# Reshaping a minibinder against a Chloroflexota sterol-binding protein

The binder covered a patch of this sterol-binding protein made of two methionine-rich helical stretches and the edge of a strand, a surface offering both greasy side chains and backbone hydrogen bonds.

Target sequence: MAEKAANLQEAFEMMAARFNPNAAKGVNAIFQFELSGDDGGKYWIKIADQQMEAHEGEHESPTLTIIATAENYLKLVNGEIAPMTAFMQGKLRVKGNMGEAMKLQSIFGL

Starting minibinder, 94 residues: GPPFDFPEPIEITISMEDKKRAAGGKDLDKLSEKELEEVLMKAYLDKVEENPEVSEEVLKKVRDIYEKYKPKKDYKKAKAEFWYYFGGFDVVIN

Folding the sequences together gives this model.
């Protein structure tokens, strides 16, 4: 059984562990996460050459920005909210390239 | 095939009202993940069609992509191609 993330650090570690290089073929993207709340933060992930790197902070020119409360994002990573349900309920908002947003699920096993 | 090529990014905003309208009166909370994605695809198409910066030629191509892969019981291939080709738009989904 997959272990559940208790905080954002563990969530991004789980995303890195779930990273699927085959699903990232041809992807060149900077995913910026803006996660609000007491335990929130800003993080960005670069994907290029079927590799990823994750960083804390704010990137100058992200290709996609993902906005949520830290609580809701943790639920998403833990499989407690389905991705499309979160989108349609306004719990997960995006700005930028929608094609990249739709690939997040397969790239990170969400 | 490569995404649409625009001289300037075209921004599409999808509000909660747009989602509800695309759902045709159905309660979003009662829809499956597949149905919700279909509603999002429709909301997206509707917003592209109403955007004055989108040329008739682009609209025709967008509609052809949507209809070519929209058999009602088999959206898998259509949705992958739909989202791939719509990667040329910037979006704000609220």
């Amino acid at each position: 059984m997959a272990e559940k993330a208790a905080n954002l650090q563990e969530a991004f570690e789980m995303m890195a562990a779930r990273f699927n290089p085959n699903a990232a073929k041809g992807v060149n993207a900077i995913f910026q996460f803006e996660l609000s709340g007491d335990d929130g933060g800003k993080y960005w992930i670069k994907i290029a050459d079927q590799q990823m790197e994750a960083h804390e902070g704010e990137h100058e020119s992200p290709t996609l920005t993902i906005i949520a409360t830290a609580e809701n994002y943790l639920k998403l990573v833990n499989g407690e909210i389905a991705p499309m349900t979160a989108f349609m309920q306004g719990k997960l908002r995006v700005k930028g390239n929608m094609g990249e947003a739709m690939k997040l699920q397969s790239i990170f096993g969400l | 095939g490569p995404p649409f090529d625009f001289p300037e990014p075209i921004e599409i905003t999808i509000s909660m009202e747009d989602k509800k309208r695309a759902a045709g009166g159905k309660d979003l909370d009662k829809l499956s993940e597949k149905e919700l994605e279909e509603v999002l695809m429709k909301a997206y198409l509707d917003k592209v069609e109403e955007n004055p910066e989108v040329s008739e030629e682009v609209l025709k191509k967008v509609r052809d992509i949507y209809e070519k892969y929209k058999p009602k019981k088999d959206y898998k291939k259509a949705k992958a191609e739909f989202w791939y080709y719509f990667g040329g738009f910037d979006v704000v989904i609220n």

All structures and binding effects here came from computation, not experiment. Target residues are always labelled as such; all others belong to the binder.

Initially, binder helices 1 and 2 covered target Met84 through Gln89, helix 4 met target Met98 and Met102, and strand 2 paired with target Val94 and Gly96. Each trial was compared with the parent sequence, meaning the best design up to that point.

## Trial 1: L36K and G87S

L36K with G87S sent computed binding sharply down. Leu36 in helix 2 had rested against target Met84, Thr85 and Met88, while the backbone of loop residue Gly87 hydrogen-bonded to target Asn97. The variant could not be placed reliably, so no new contacts explained the loss.

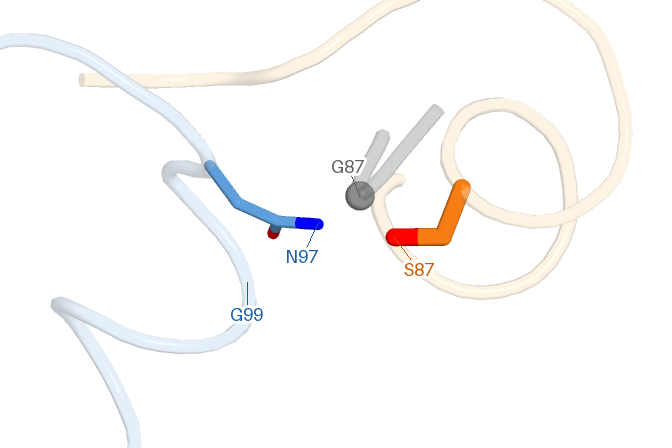
G87S overlaid on the parent pose near target Asn97 and Gly99, with old side chains gray, new ones orange and target residues blue. Throughout, dashed lines are the polar contacts of just the one model drawn; some don't hold up in repeat predictions, and the text doesn't count them.

## Trial 2: L28F and L36Y

With L28F and L36Y, computed binding fell steeply. Loop residue Leu28 had only grazed target Met88, which Leu36 also contacted. Two aromatic rings may have crowded that methionine, but no dependable complex emerged to show it.

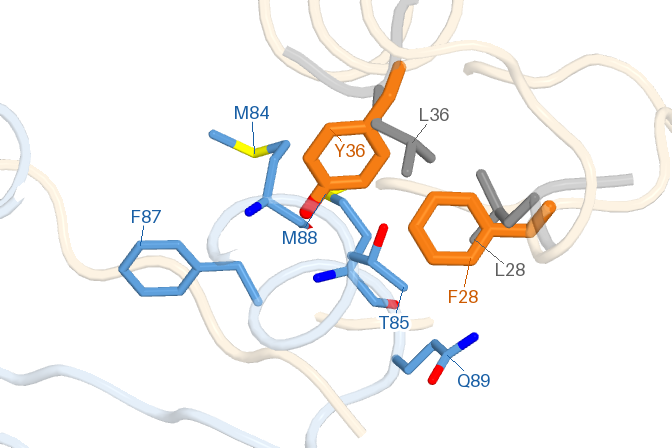
L36Y and L28F overlaid on the parent pose near target Met84, Thr85 and Met88.

## Trial 3: L36E and V91D

Combining L36E and V91D drove computed binding far down. Val91 in strand 2 had shared a backbone hydrogen bond with target Gly96 and leaned on target Met98. The new arrangement was uncertain, though carboxylates plausibly made poor replacements for two side chains facing methionines.

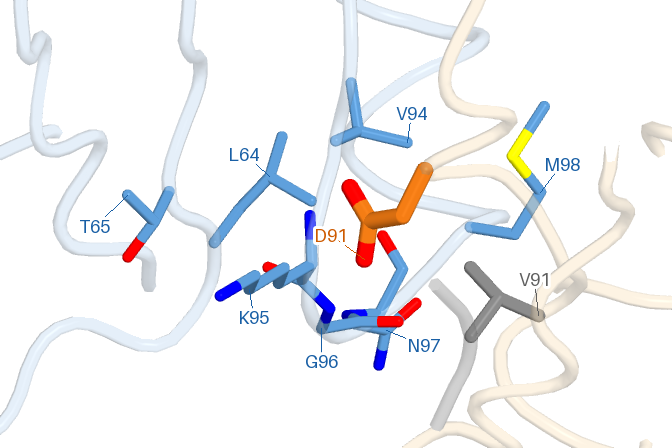
V91D overlaid on the parent pose near target Val94, Gly96 and Met98.

## Trial 4: L28V and Y44W

L28V plus Y44W produced a large drop in computed binding. Leu28 had been peripheral, and Tyr44 in helix 2 had made no lasting target contact. No trustworthy placement was found; tryptophan might have disturbed the binder's own packing, but the contacts offered no explanation.

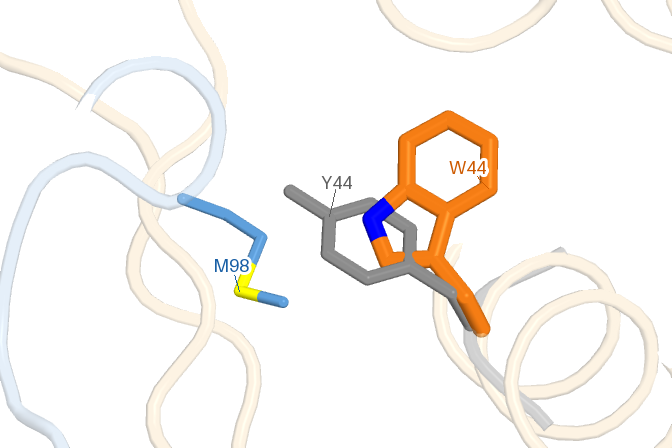
Y44W overlaid on the parent pose, with target Met98.

## Trial 5: G87L and I93V

After G87L and I93V, computed binding went down. Leu87 kept the backbone bond to target Asn97 and added contact with target Gly99. In strand 2, the shorter Val93 stayed paired with target Val94 but traded packing against target Val94 and Met98 for target Phe87. Glu33 also lost its hydrogen bonds to target Met84 and Thr85, so the cost may have been spread out.

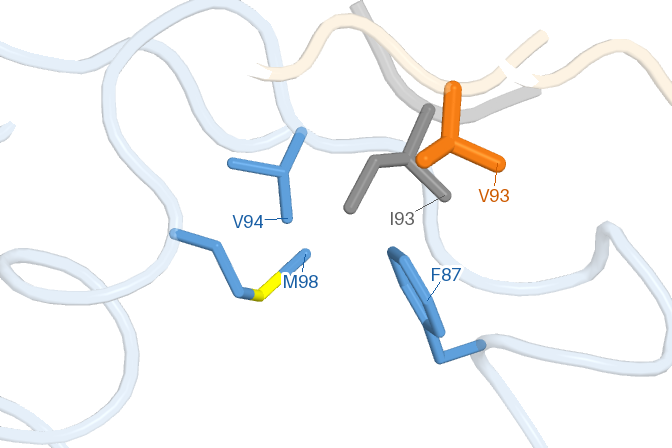
I93V beside target Phe87, Val94 and Met98.

## Trial 6: K19I and W83M

K19I and W83M together cut computed binding severely. Lys19 in helix 1 had hydrogen-bonded to the backbone of target Phe87 and lain against target Met88; Trp83 in helix 4 had covered target Met98 and Met102. Isoleucine's side chain cannot donate that bond, and methionine offers less surface than tryptophan. Either could have mattered, as the complex remained unresolved.

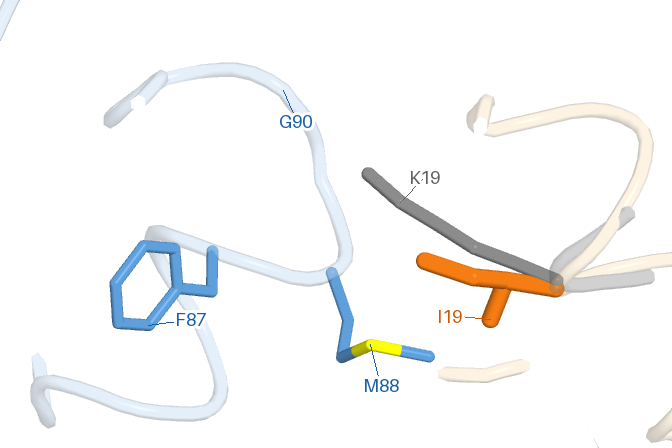
K19I overlaid on the parent pose near target Phe87, Met88 and Gly90.

## Trial 7: E37M and K79Y

With E37M and K79Y, computed binding went up. Met37 in helix 2 retained glutamate's contact with target Met84, while Tyr79 in helix 4 reached target Met102, where lysine had found no steady partner. Both put uncharged surface against methionine, which probably outweighed Glu33 losing its bonds to the target backbone. Both substitutions entered the parent sequence.

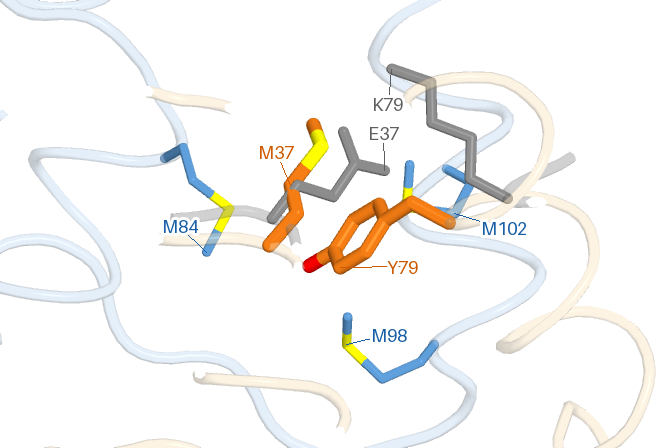
E37M and K79Y beside target Met84, Met98 and Met102.

## Trial 8: W83L and V92W

W83L paired with V92W lowered computed binding. Trp92 in strand 2 kept valine's contact with target Lys95 and added target Ile67. However, Leu83 met target Gly99 instead of the two methionines, Ile93 shifted its packing from target Val94 and Met98 to target Phe87, and Asn94 lost its bond to target Arg93. The added surface apparently could not compensate.

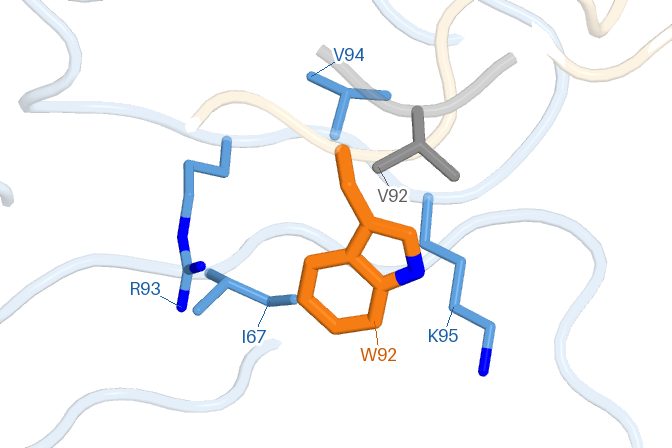
V92W beside target Ile67, Arg93 and Lys95.

## Trial 9: W83F and V91F

Introducing W83F and V91F brought computed binding down. Phe83 still reached target Met98 and Met102, whereas Phe91 kept its backbone bond but left target Met98. Tyr79 also came away from target Met102, suggesting that the new rings fitted this cluster less well.

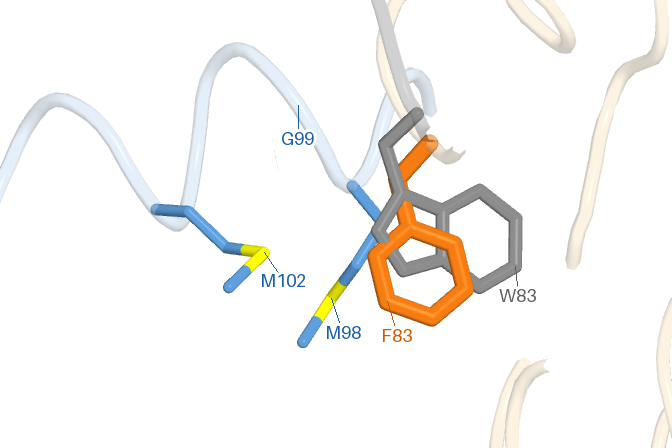
W83F beside target Met98, Gly99 and Met102.

## Trial 10: Y79F and W83F

Y79F with W83F reduced computed binding. Phe79 stayed on target Met102, but Phe83 moved from the methionines to target Asn97 and Gly99, and Asn94 lost its bond to target Arg93. An aromatic ring alone seemed insufficient at position 83, although W83F was not tested separately.

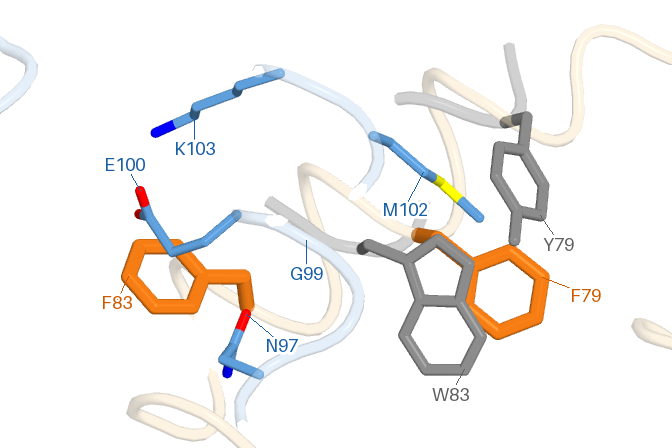
W83F and Y79F near target Asn97, Gly99 and Met102, with the parent overlaid on the new pose.

## Trial 11: E33V and G87T

Following E33V and G87T, computed binding declined. Val33 in helix 2 preserved contact with target Met84, but Thr87 merely brushed target Asn97, without glycine's backbone bond. A beta-branched residue may have suited this loop poorly.

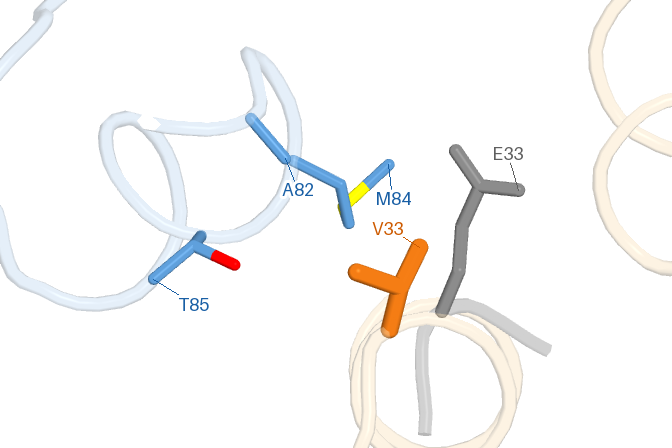
E33V beside target Ala82, Met84 and Thr85.

## Trial 12: W83S and V92E

W83S and V92E took computed binding down. Little Ser83 no longer covered target Met98 and Met102, and Glu92 contacted target Arg93 instead of target Lys95. The binder shifted, and Val91 lost both its backbone pairing and its packing. Any attraction between glutamate and arginine was apparently too little to offset this.

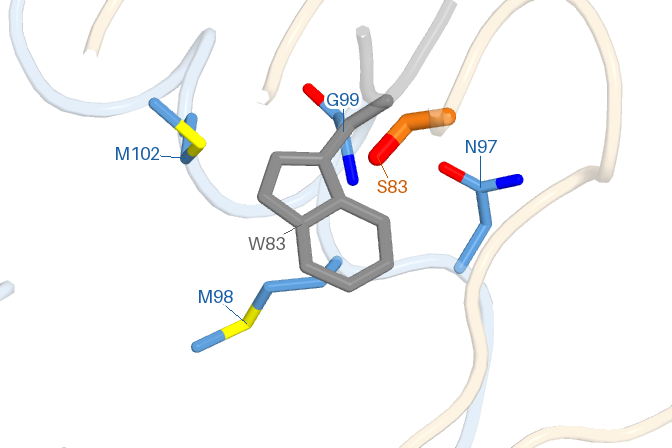
W83S beside target Asn97, Met98, Gly99 and Met102.

## Trial 13: G87S and D90R

G87S plus D90R raised computed binding. Ser87 preserved the backbone bond to target Asn97, and Arg90 in strand 2 settled against target Gly96, which aspartate had hardly reached. Arginine's length may have helped, though the two effects were not separated. Both substitutions were carried forward.

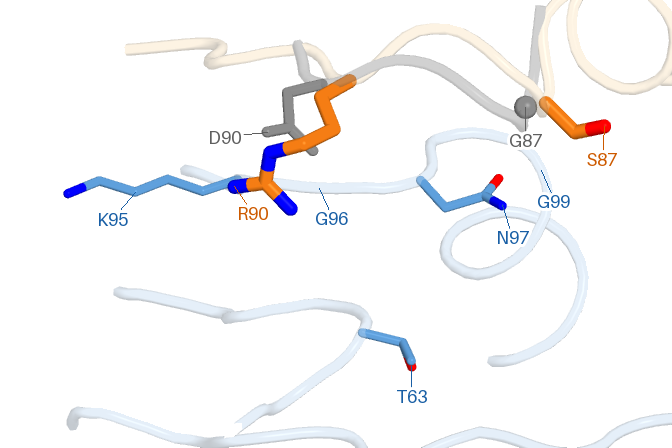
D90R and G87S beside target Lys95, Gly96 and Asn97.

## Trial 14: L36H and N94S

With L36H and N94S, computed binding dropped sharply. His36 kept leucine's contacts with target Met84 and Met88 and added target Thr85, while terminal Ser94, like asparagine, only skimmed the surface. Trp83 lost target Met102, but the local contacts did not explain so large a fall.

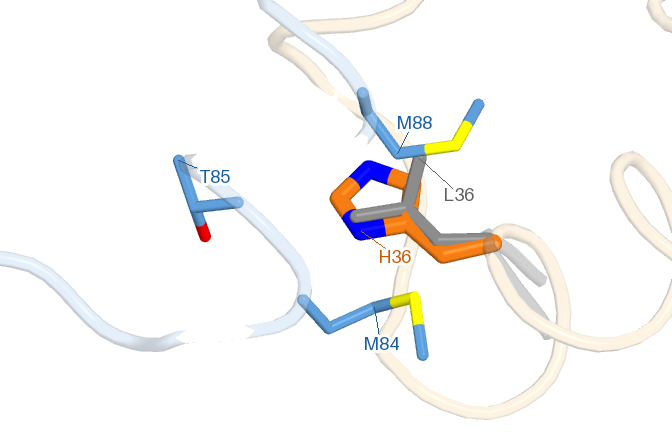
L36H beside target Met84, Thr85 and Met88.

## Trial 15: Y79K and R90D

The reversions Y79K and R90D pushed computed binding far down. Lys79 gave up tyrosine's contacts with target Met84 and Met102, and Asp90 scarcely reached target Gly96. Val91 and Ile93 also lost packing. This supported the value of Tyr79, Arg90 or both.

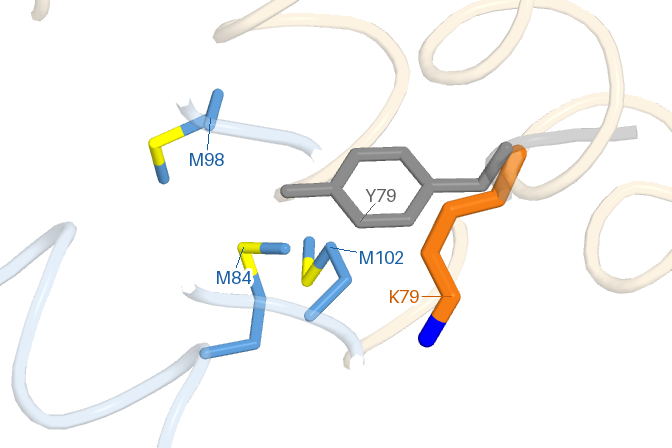
Y79K beside target Met84, Met98 and Met102.

## Trial 16: W83S and N94Y

W83S combined with N94Y lowered computed binding greatly. Tyr94 lay more fully against target Arg93 than asparagine had, but Ser83 abandoned target Met98 and Met102, and Tyr79 lost target Met84. Again, a contact along the strand seemed a poor exchange for tryptophan's broad ring.

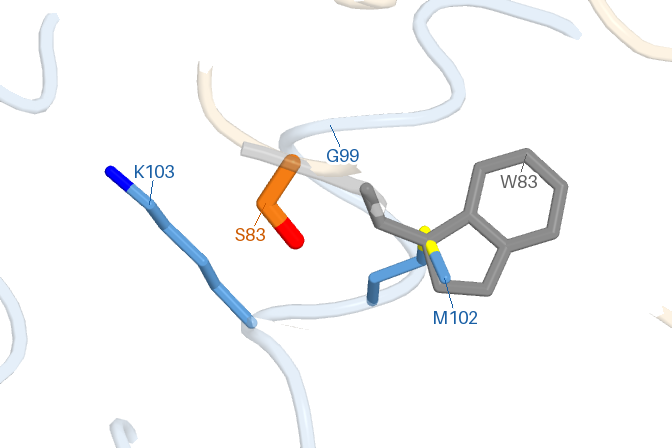
W83S near target Gly99, Met102 and Lys103, with the parent overlaid on the new pose.

## Trial 17: M16Q and I93Y

After M16Q and I93Y, computed binding went down steeply. In helix 1, Gln16 exchanged packing against target Gln89 for a hydrogen bond to the backbone of target Met88. Tyr93 lost isoleucine's backbone pairing and its fit against target Phe87, Val94 and Met98, and Val92 left target Lys95. The ring was probably too bulky for the strand to stay seated.

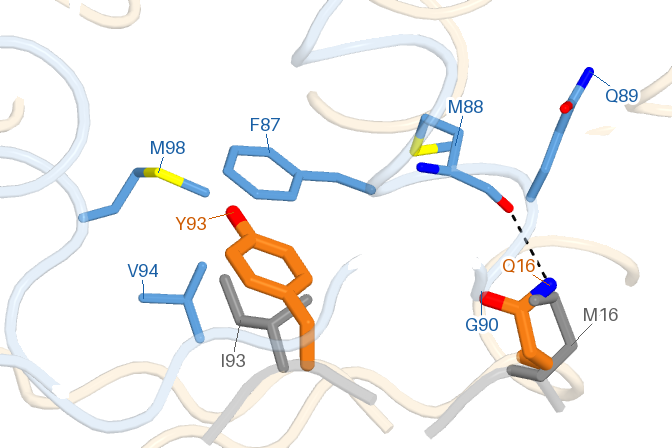
I93Y and M16Q beside target Phe87, Met88, Gln89, Val94 and Met98.

## Trial 18: F89Y and V91L

F89Y with V91L, both in strand 2, caused a large fall in computed binding. Tyr89 lost phenylalanine's faint contacts, while Leu91 neither bonded to target Gly96 nor packed against target Met98. Trp83 left that methionine too. Valine's compact, strand-favoring shape may have mattered more than hydrophobicity alone.

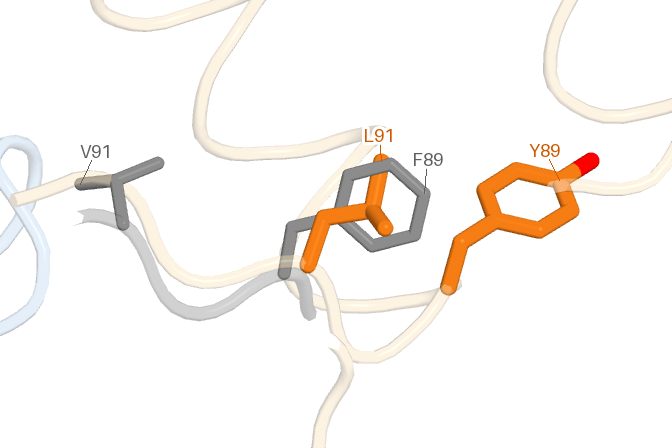
V91L and F89Y, with the parent overlaid on the new pose and no target residue near enough to draw.

## Trial 19: L36K and P71G

L36K with P71G sent computed binding sharply up, and both were kept. Lys36 retained target Met84 and Met88 and added target Thr85, presumably using its long hydrocarbon stem. Loop position 71 had no lasting target contact before or after. Elsewhere, Leu28 gained target Met88, Ala80 gained target Met102 and Tyr84 gained target Gly99, while Val39 left target Met88 and Ser87 lost its backbone bond.

Glycine may have let helix 4 settle differently, but neither substitution was isolated. L36K and G87S had fared badly together in trial 1, so their effect evidently depended on the surrounding sequence.

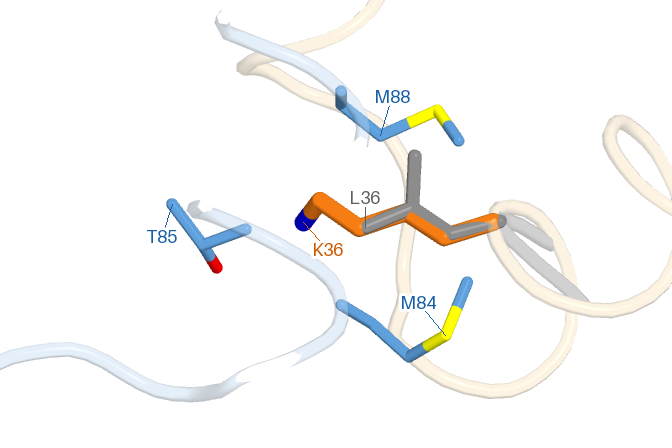
L36K beside target Met84, Thr85 and Met88.

## What this target wants from a binder

The best design came from trial 19. It carried L36K, E37M, P71G, K79Y, G87S and D90R, with computed binding far above the start.

Final sequence: GPPFDFPEPIEITISMEDKKRAAGGKDLDKLSEKEKMEVLMKAYLDKVEENPEVSEEVLKKVRDIYEKYKGKKDYKKAYAEFWYYFSGFRVVIN

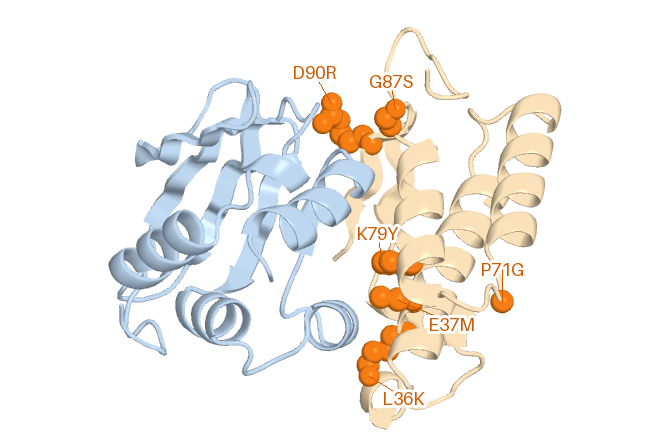
The final complex, with the target pale blue, the binder pale orange and side chains differing from the start as orange spheres.

The predictions favored a paired strand with compact, beta-branched Val91 and Ile93, bonding to target Gly96 and Val94 and packing against target Met98. Beside it, they favored the broad rings of Trp83 and Tyr79 over target Met98 and Met102, supported by Ala80 and Tyr84, with the long Arg90 retained in the strand.

Around target Met84 and Met88, they favored side chains with long nonpolar stretches, namely Lys36, Met37 and Leu40. At the rim, Lys19 and Asp29 supplied hydrogen bonds to target Phe87 and Gln89.

The predictions disfavored variants that shrank Trp83, replaced Val91 or Ile93, or put a ring or an acid at position 36. Because every trial changed two residues, these were trends rather than isolated effects, and lysine at position 36 showed how much the context could matter.